# Editing a nanobody against a Paenibacillaceae YopX domain protein

The target was a YopX protein domain-containing protein from Paenibacillaceae, possibly a single domain of it: MRKIILKAVDEFDKKLYSVSAIDFKKNKISVQFKGNLENVYEFEDICIIQSTEMIDNNGNEVYESDLLSDGVKTFCINYNKSKGLYCGTEVNSVEEESLEVLLRRRFIVVGNFYTEKAR

The starting binder was a 126-residue nanobody (VHH): EVQLQASGGGLVQAGGSLRLSCAASGRTSSIYAMAWFRQAPGKEREFVTAIKRKSGRTSYTDSVKGRFTISRDNAKNTVYLEMNSLKPEDTAVYYCATSTPRPPFNPGYEGSYDYWGQGTQVTVSS

A model of the two together, with the target as the first chain:
């Protein structure tokens, strides 16, 4: 059985939250906010990002939209439907490479697109 | 498919105020967020502020927090930027931009926005 490992991000506060519940009937997502406190979001106000279930060489779990770098190039992780696997697209480029290859080449998580500060 | 018309720029003394507006037309029902960016002479265009169309959530770059306020009028498909306590460093061409709902979205990134206005000049004299 495939594991469901999710985080959520509010694009405007740029923080990642652990997801504690999803209510599809009411269209609400509950996240862990501070210690044991929870916040509840409407579906349209927060984005769910899924774990790829892959780990970089530093032991970081890789999530959708994570930024992976080898110090020279940086790739943003997405699911490529046509290939049926997670890939990275190089920032400011059209170059694409599979997540598995990026991890074999020792790319590590350096951030997430949703939480990056404006440059 | 969406056209943006920015207006309200001008010349103002330091410490003064200006109000910019950006009216959207065309397929405005597709708008997810609207933003202001600015570009000073010889510098890269930088994020100023954004507002989410439906919820009204806002984000500001640190250098304008407390001085600038973005607001929206969804009935007119218009956003406003109230700029107070203006400094010479705020001198730039101010551009409005809009995004459609296509993840991933980061309000601080130019690449998250699909349509751009022509810009309006703001000049702050000392």
């Amino acid at each position: 059985m495939r594991k469901i490992i999710l985080k959520a991000v509010d694009e405007f506060d740029k923080k990642l939250y652990s997801v504690s519940a999803i209510d599809f009937k009411k269209n609400k997502i509950s996240v862990q906010f501070k210690g044991n406190l929870e916040n509840v979001y409407e579906f349209e106000d927060i984005c769910i990002i899924q774990s790829t279930e892959m780990i970089d060489n530093n032991g970081n779990e890789v999530y959708e939209s994570d930024l992976l770098s080898d110090g020279v190039k940086t790739f943003c992780i997405n699911y490529n439907k046509s290939k049926g696997l997670y890939c990275g697209t190089e920032v400011n480029s059209v170059e694409e490479e599979s997540l598995e290859v990026l991890l074999r080449r020792r790319f590590i998580v350096v951030g997430n697109f949703y939480t990056e500060k404006a440059r | 498919e969406v056209q943006l018309q920015a207006s309200g720029g001008g010349l103002v003394q330091a410490g003064g105020s200006l109000r910019l507006s950006c009216a959207a037309s065309g397929r405005t029902s597709s708008i997810y967020a609207m933003a202001w960016f600015r570009q000073a002479p010889g510098k890269e265009r930088e994020f100023v502020t954004a507002i989410k169309r439906k919820s009204g959530r806002t984000s500001y770059t640190d250098s304008v927090k407390g001085r600038f306020t973005i607001s929206r009028d969804n009935a007119k498909n218009t956003v406003y930027l109230e700029m107070n306590s203006l400094k010479p460093e705020d001198t730039a061409v101010y551009y409005c931009a809009t995004s459609t709902p296509r993840p991933p979205f980061n309000p601080g990134y130019e690449g998250s926005y699909d349509y751009w206005g022509q810009g309006t000049q703001v000049t702050v004299s000392s």

The site combined three parts of the target: a loop from D10 to K14 with F12 at its middle, the acidic helical pair E44 and D45, and the stretch from F113 to A118 near the C-terminus. In the starting model, the binder's CDR2 faced target D10, F12, E44 and D45, while its CDR3 lay across target E11, F12, K14, F113, Y114 and E116. Numbering runs sequentially along each chain and follows no antibody scheme.

All structures here were computed, and every statement about binding is a prediction from a modelled interface, with nothing measured. Each mutant was built on the best design so far, called the working design, and compared with it.

## 1. Y109→E and S112→Y

In the binder's CDR3, Y109 rested against target F113 and E116, and S112 only grazed target F113. The mutant was predicted to bind more weakly and was dropped. It could not be placed reliably on the target, so its contacts were unknown. Replacing a ring with a negative charge beside target E116 may have hurt, though the added bulk at 112 could also have contributed.

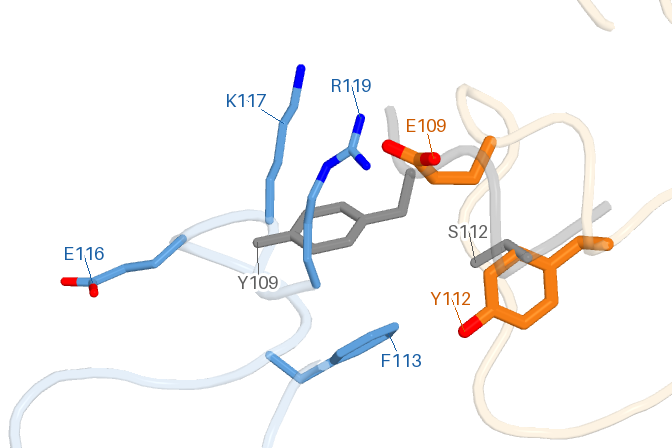
Y109→E and S112→Y near target F113, E116, K117 and R119, with old side chains in gray, new ones in orange and target residues in blue. The close-ups each come from a single predicted structure, whose polar contacts are dashed; only those that persist from model to model count as bonds in the text.

## 2. Y32→L and N106→K

Binder Y32, in CDR1, hydrogen-bonded to target E11. N106, in CDR3, hydrogen-bonded to target K14 and the backbone of F113 and E116, and also lay against F113. Weaker binding was predicted, with no trustworthy pose, and neither edit was kept. Leucine has no hydroxyl to offer target E11, and lysine would bring a long, positive side chain close to target K14. Either could explain the loss.

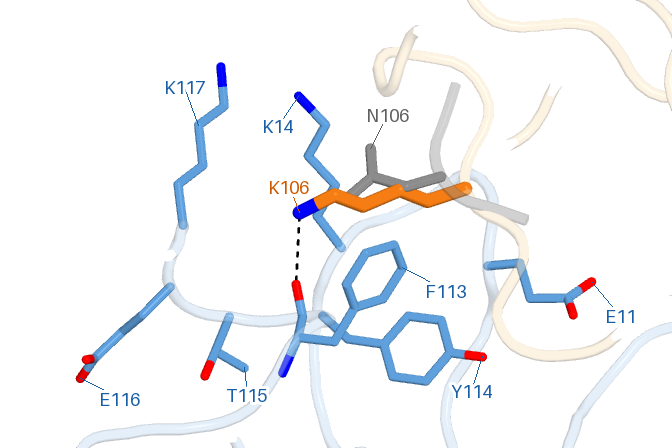
N106→K among target K14, F113, Y114 and E116.

## 3. G108→D

Binder G108, in CDR3, made only glancing contact with target K14 and A118. This mutant was predicted to bind more tightly and became the working design. The aspartate formed a salt bridge with target K14, packed against K117 and A118, and hydrogen-bonded to the A118 backbone. A short acidic side chain apparently suited this spot because it could reach a positive charge that glycine had left unused.

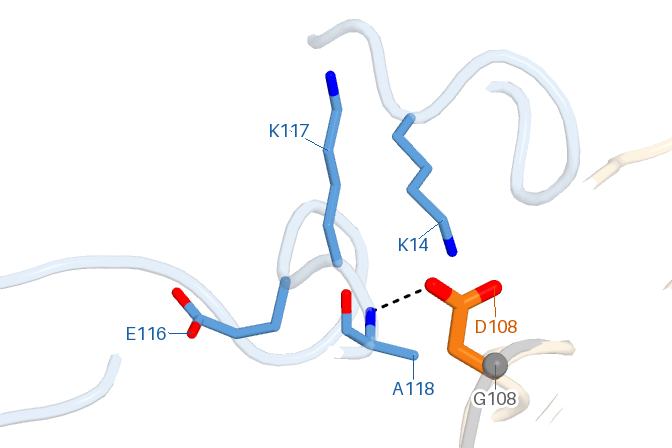
G108→D beside target K14, E116, K117 and A118.

## 4. S55→K and Y109→F

Binder S55, in CDR2, lay just within reach of target D45, and Y109 sat against target F113 and E116. The pair was predicted to bind more tightly, and both edits were carried forward. K55 packed against target D45 and formed a salt bridge with it, while F109 settled against target E116 and K117. The new charge pair was a plausible source of the gain, but its effect could not be separated from that of the shifted ring.

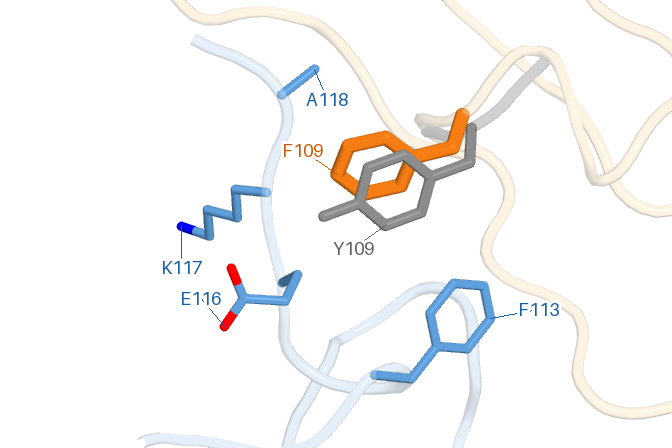
Y109→F next to target F113, E116, K117 and A118.

## 5. I51→V

Binder I51, in CDR2, was at the fringe of contact with target F12. Predicted binding was essentially unchanged, so the working design kept isoleucine. Valine brushed target F12 just as lightly, suggesting that the missing methyl group had done little at the interface.

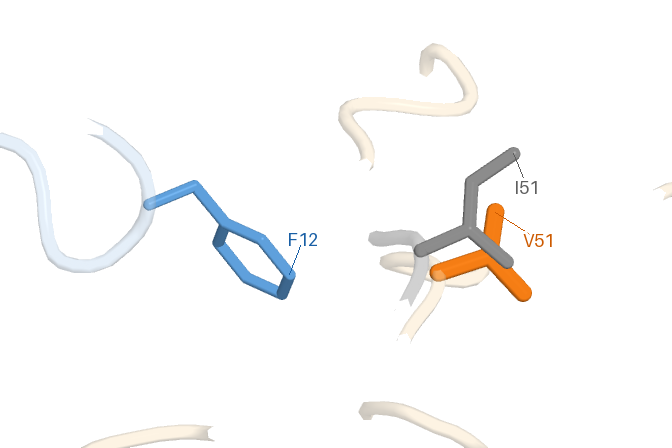
I51→V near target F12.

## 6. A50→N

Binder A50, also in CDR2, made light contact with target F12 in the working design. With asparagine there, the nanobody was predicted to bind far more weakly, and the edit was discarded. No dependable pose emerged. Several binder residues surrounded the target's F12 ring, and a larger, polar side chain probably crowded that snug hydrophobic space.

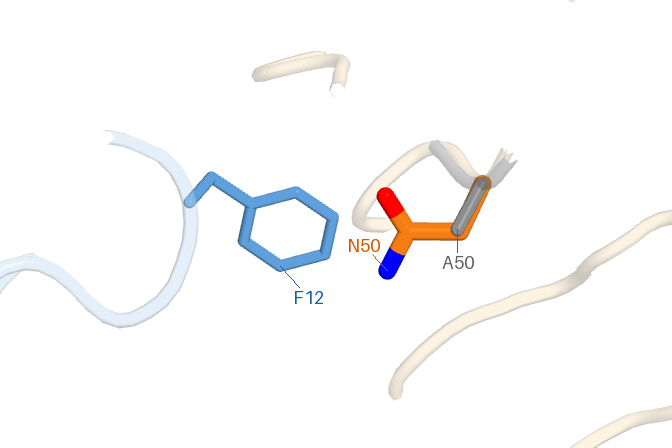
A50→N near target F12, with the mutant overlaid on the earlier design's pose.

## 7. I51→P, R57→N and D108→E

In CDR2, binder I51 grazed target F12, while R57 packed on that ring and formed a salt bridge with target D10. In CDR3, D108 paired with target K14 and hydrogen-bonded to the A118 backbone, packing against both residues. The mutant was predicted to bind much more weakly and was set aside without a reliable pose. Proline may have distorted the start of CDR2, asparagine gave up a positive charge, and glutamate may have been too long for the aspartate's place. No one edit could be singled out.

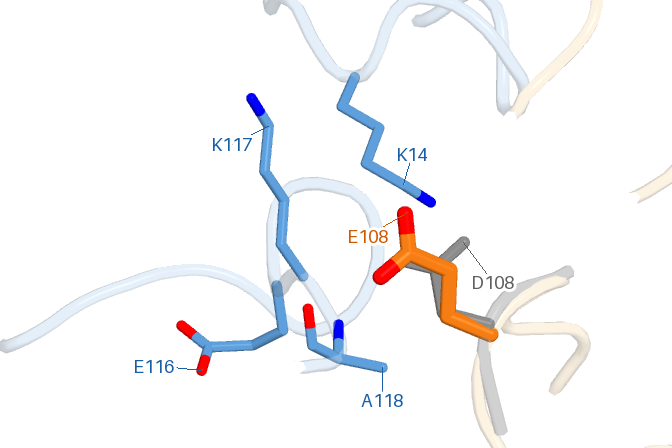
D108→E beside target K14, E116, K117 and A118, with the mutant superimposed on the earlier design's pose.

## 8. N106→S

Binder N106 still touched target F113 and linked target K14 to the backbone of F113 and E116 through hydrogen bonds. This single edit was predicted to make binding far weaker and was rejected. Serine kept the contact with target F113 but none of the hydrogen bonds. Its neighbours changed too: binder D108 lost its bond to the target A118 backbone, and F109 moved from target E116 and K117 to F113. The asparagine amide, which can both donate and accept hydrogen bonds, seemed to anchor this whole part of CDR3.

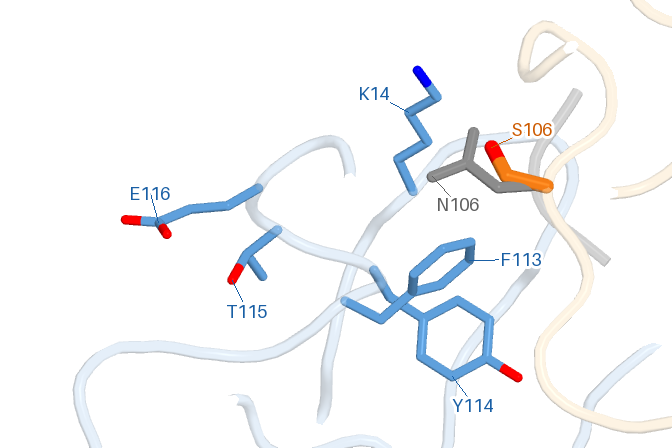
N106→S among target K14, F113, Y114, T115 and E116.

## 9. A33→S

Binder A33, in CDR1, scarcely reached target F12. The mutant was predicted to bind about as tightly as the working design, which stayed as it was. Serine made the same marginal contact, so a small hydroxyl appeared to be tolerated without finding a useful partner.

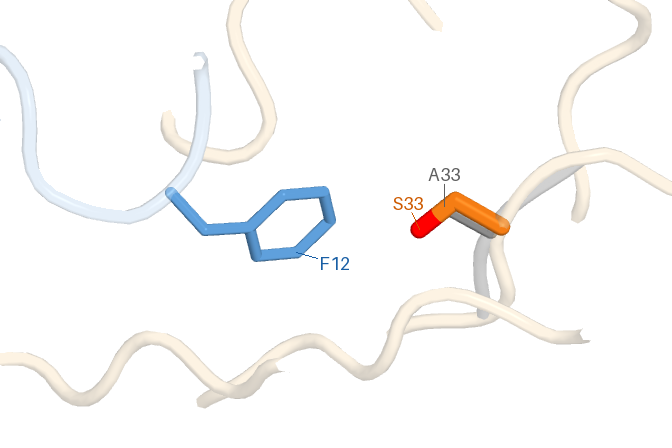
A33→S near target F12.

## 10. S59→K

Binder S59, in CDR2, lightly touched target F12 and K14. The prediction was for much weaker binding, and serine was retained. The mutant had no convincing pose, leaving the cause uncertain. A lysine might have lacked room beside the target's F12 ring or been repelled by target K14.

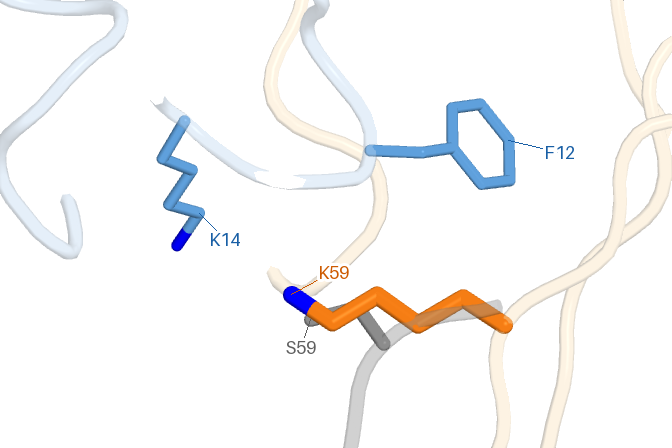
S59→K beside target F12 and K14.

## 11. Y32→K and N106→G

Binder Y32 packed against target E11 and hydrogen-bonded to it, and N106 held its bonds to target K14 and the F113 and E116 backbone. This mutant was predicted to bind far more weakly, had no reliable pose and was not kept. Given the serine result, removing the amide at 106 was probably enough to explain the loss. Whether lysine at 32 could pair with target E11 remained unknown.

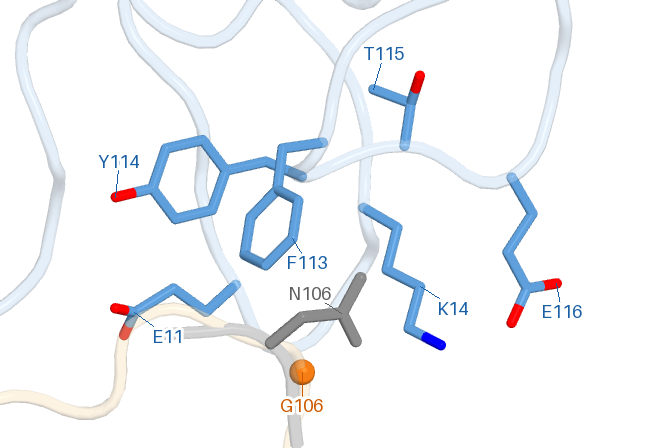
N106→G among target K14, F113, Y114 and E116.

## 12. T58→F and S59→P

Both CDR2 residues skimmed target F12, and binder S59 also came close to target K14. A large drop in binding was predicted, so the working design stood. The model could not settle on a pose. Proline removes a backbone hydrogen-bond donor and may have bent this segment, while the large ring at 58 may have added strain.

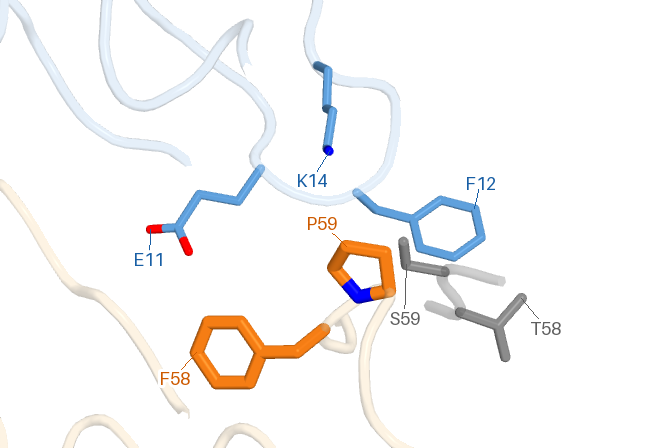
T58→F and S59→P near target E11, F12 and K14.

## 13. K54→R and F109→Y

Binder K54, in CDR2, formed a salt bridge with target E44, and F109 lay against target E116 and K117. The mutant was predicted to bind neither more tightly nor more weakly to any clear degree, and it was not adopted. R54 packed on target E44 and made salt bridges with E42, E44 and D45, while Y109 returned to target F113 and E116. Exposed salt bridges often add little because water competes for the charges. Alternatively, a gain at one position may have offset a loss at the other.

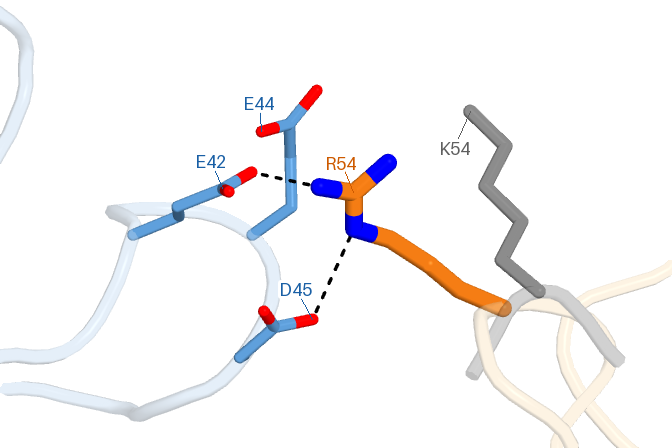
K54→R facing target E42, E44 and D45.

## 14. K55→S, S99→H and F109→Y

Binder K55 packed and paired with target D45, and F109 rested on target E116 and K117. S99, in CDR3, had no lasting target contact. Together the edits were predicted to bind far more weakly, and all were dropped.

S55 made only a hydrogen bond to target D45, Y109 shifted to target F113 and E116, and H99 found no steady partner. Elsewhere, binder K52 traded its bond to the target E44 backbone for one to the D45 backbone and a salt bridge with E11. Binder A50 closed in on target F12, while Y32 stopped packing on target E11. Reversing the edits of mutant 4 probably accounted for some of the loss, and histidine may have disturbed the loops indirectly.

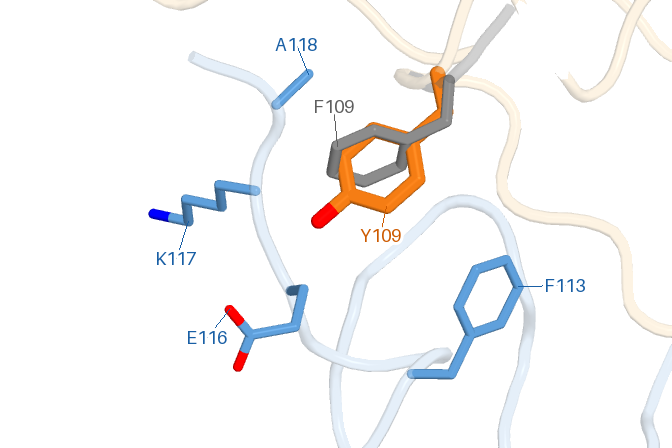
F109→Y beside target F113, E116, K117 and A118.

## 15. K55→N, G111→S and S112→Q

Binder K55 had its salt bridge and packing with target D45. In CDR3, G111 made no steady target contact and S112 grazed target F113. Tighter binding was predicted, and all three edits entered the working design.

N55 packed against target D45 and hydrogen-bonded to it, so a positive charge was apparently not required there. Q112 packed on target F113, S111 stayed clear of the target, and binder R57 gained a salt bridge with target D13. The longer reach of glutamine may have helped, as may a less flexible loop without glycine, but the edits were not tested separately.

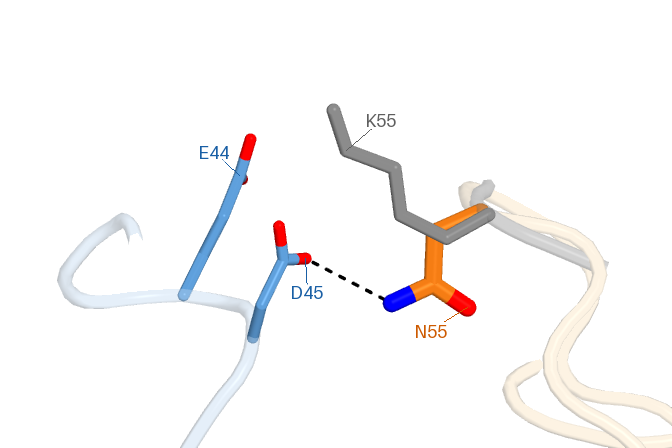
K55→N next to target E44 and D45.

## 16. S29→F, N55→S and F109→Y

Binder S29, in CDR1, made no regular contact with the target. N55 packed and hydrogen-bonded with target D45, and F109 now lay against target E116 and A118. The mutant was predicted to bind more weakly and was left behind. F29 stayed out of contact, S55 hardly reached target D45, and Y109 added target F113 to its partners. Binder R57 packed against target D10 but lost its salt bridge with D13. A looser hold on these aspartates was a plausible cause. As in mutant 14, S55 and Y109 arrived together, so their effects remained entangled.

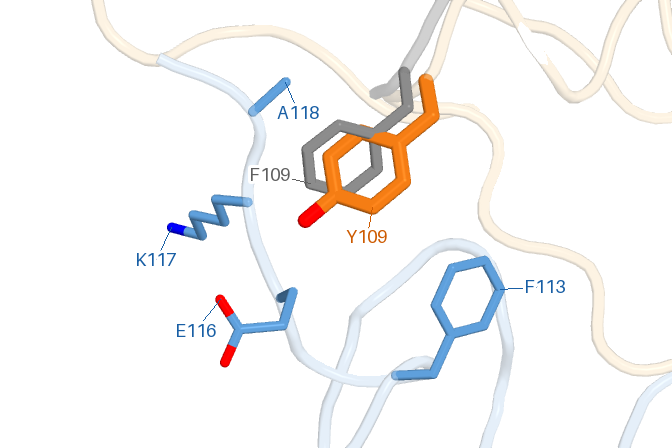
F109→Y near target F113, E116, K117 and A118.

## 17. F109→D

The ring of binder F109 packed against target E116 and A118. With aspartate in its place, the nanobody was predicted to bind far more weakly, and phenylalanine was kept. No credible pose was found. The edit removed a broad packing surface and probably set a negative charge beside target E116, echoing the glutamate in mutant 1.

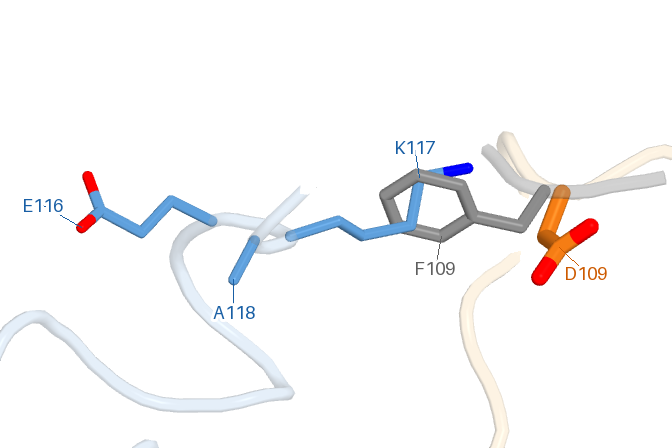
F109→D beside target E116, K117 and A118.

## The final design

Mutant 15 was the best overall, with the sequence: EVQLQASGGGLVQAGGSLRLSCAASGRTSSIYAMAWFRQAPGKEREFVTAIKRKNGRTSYTDSVKGRFTISRDNAKNTVYLEMNSLKPEDTAVYYCATSTPRPPFNPDFESQYDYWGQGTQVTVSS

It differed from the start by S55→N, G108→D, Y109→F, G111→S and S112→Q. It was predicted to bind far more tightly than the starting nanobody, and its interface was modelled with confidence. One possible weakness remained, as binder framework residue K65 lay near the like-charged target K117.

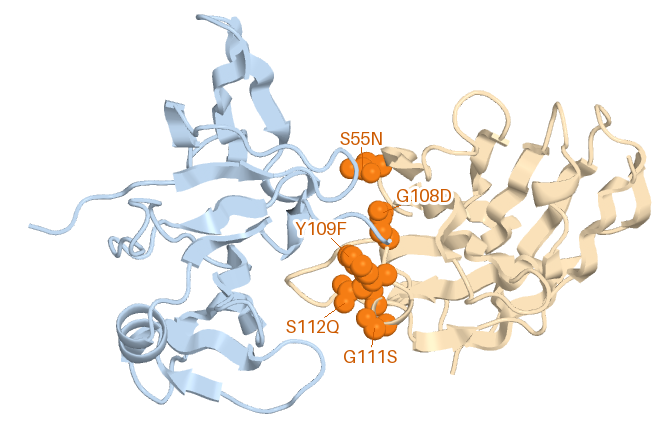
The final complex, with the target in pale blue, the binder in pale orange and side chains that differ from the start as orange spheres.

## What this target wants from a binder

The predictions favor a CDR3 that bridges the target's D10–K14 loop and its F113–A118 stretch. The clearest preferences are asparagine at binder position 106, bonding to target K14 and the nearby backbone, and aspartate at 108, pairing with the same lysine. Position 109 is best served by an aromatic ring, with phenylalanine in the final design and tyrosine possibly comparable. Glutamine at 112 reaches target F113, although its own contribution is unproven.

Around target E11 and F12, the models rely on packing from binder F105 and P107, with P104 against target F113 and Y114. These were never varied. Binder Y32 supplies a hydrogen bond to target E11, and K52 and R57 flank target F12, with the arginine also pairing with target D10 and D13. At 55, the favored designs have asparagine or lysine, both long enough to pack and bond with target D45.

The predictions argue against replacing N106, placing an acid at 109, or crowding target F12 with larger residues at 50 or 59. Prolines at 51 and 59 also appeared only in mutants predicted to bind far more weakly, though always alongside other edits. Conservative swaps at 33 and 51 made no clear difference, and additional salt bridges from position 54 brought no net predicted gain in the one mutant that had them.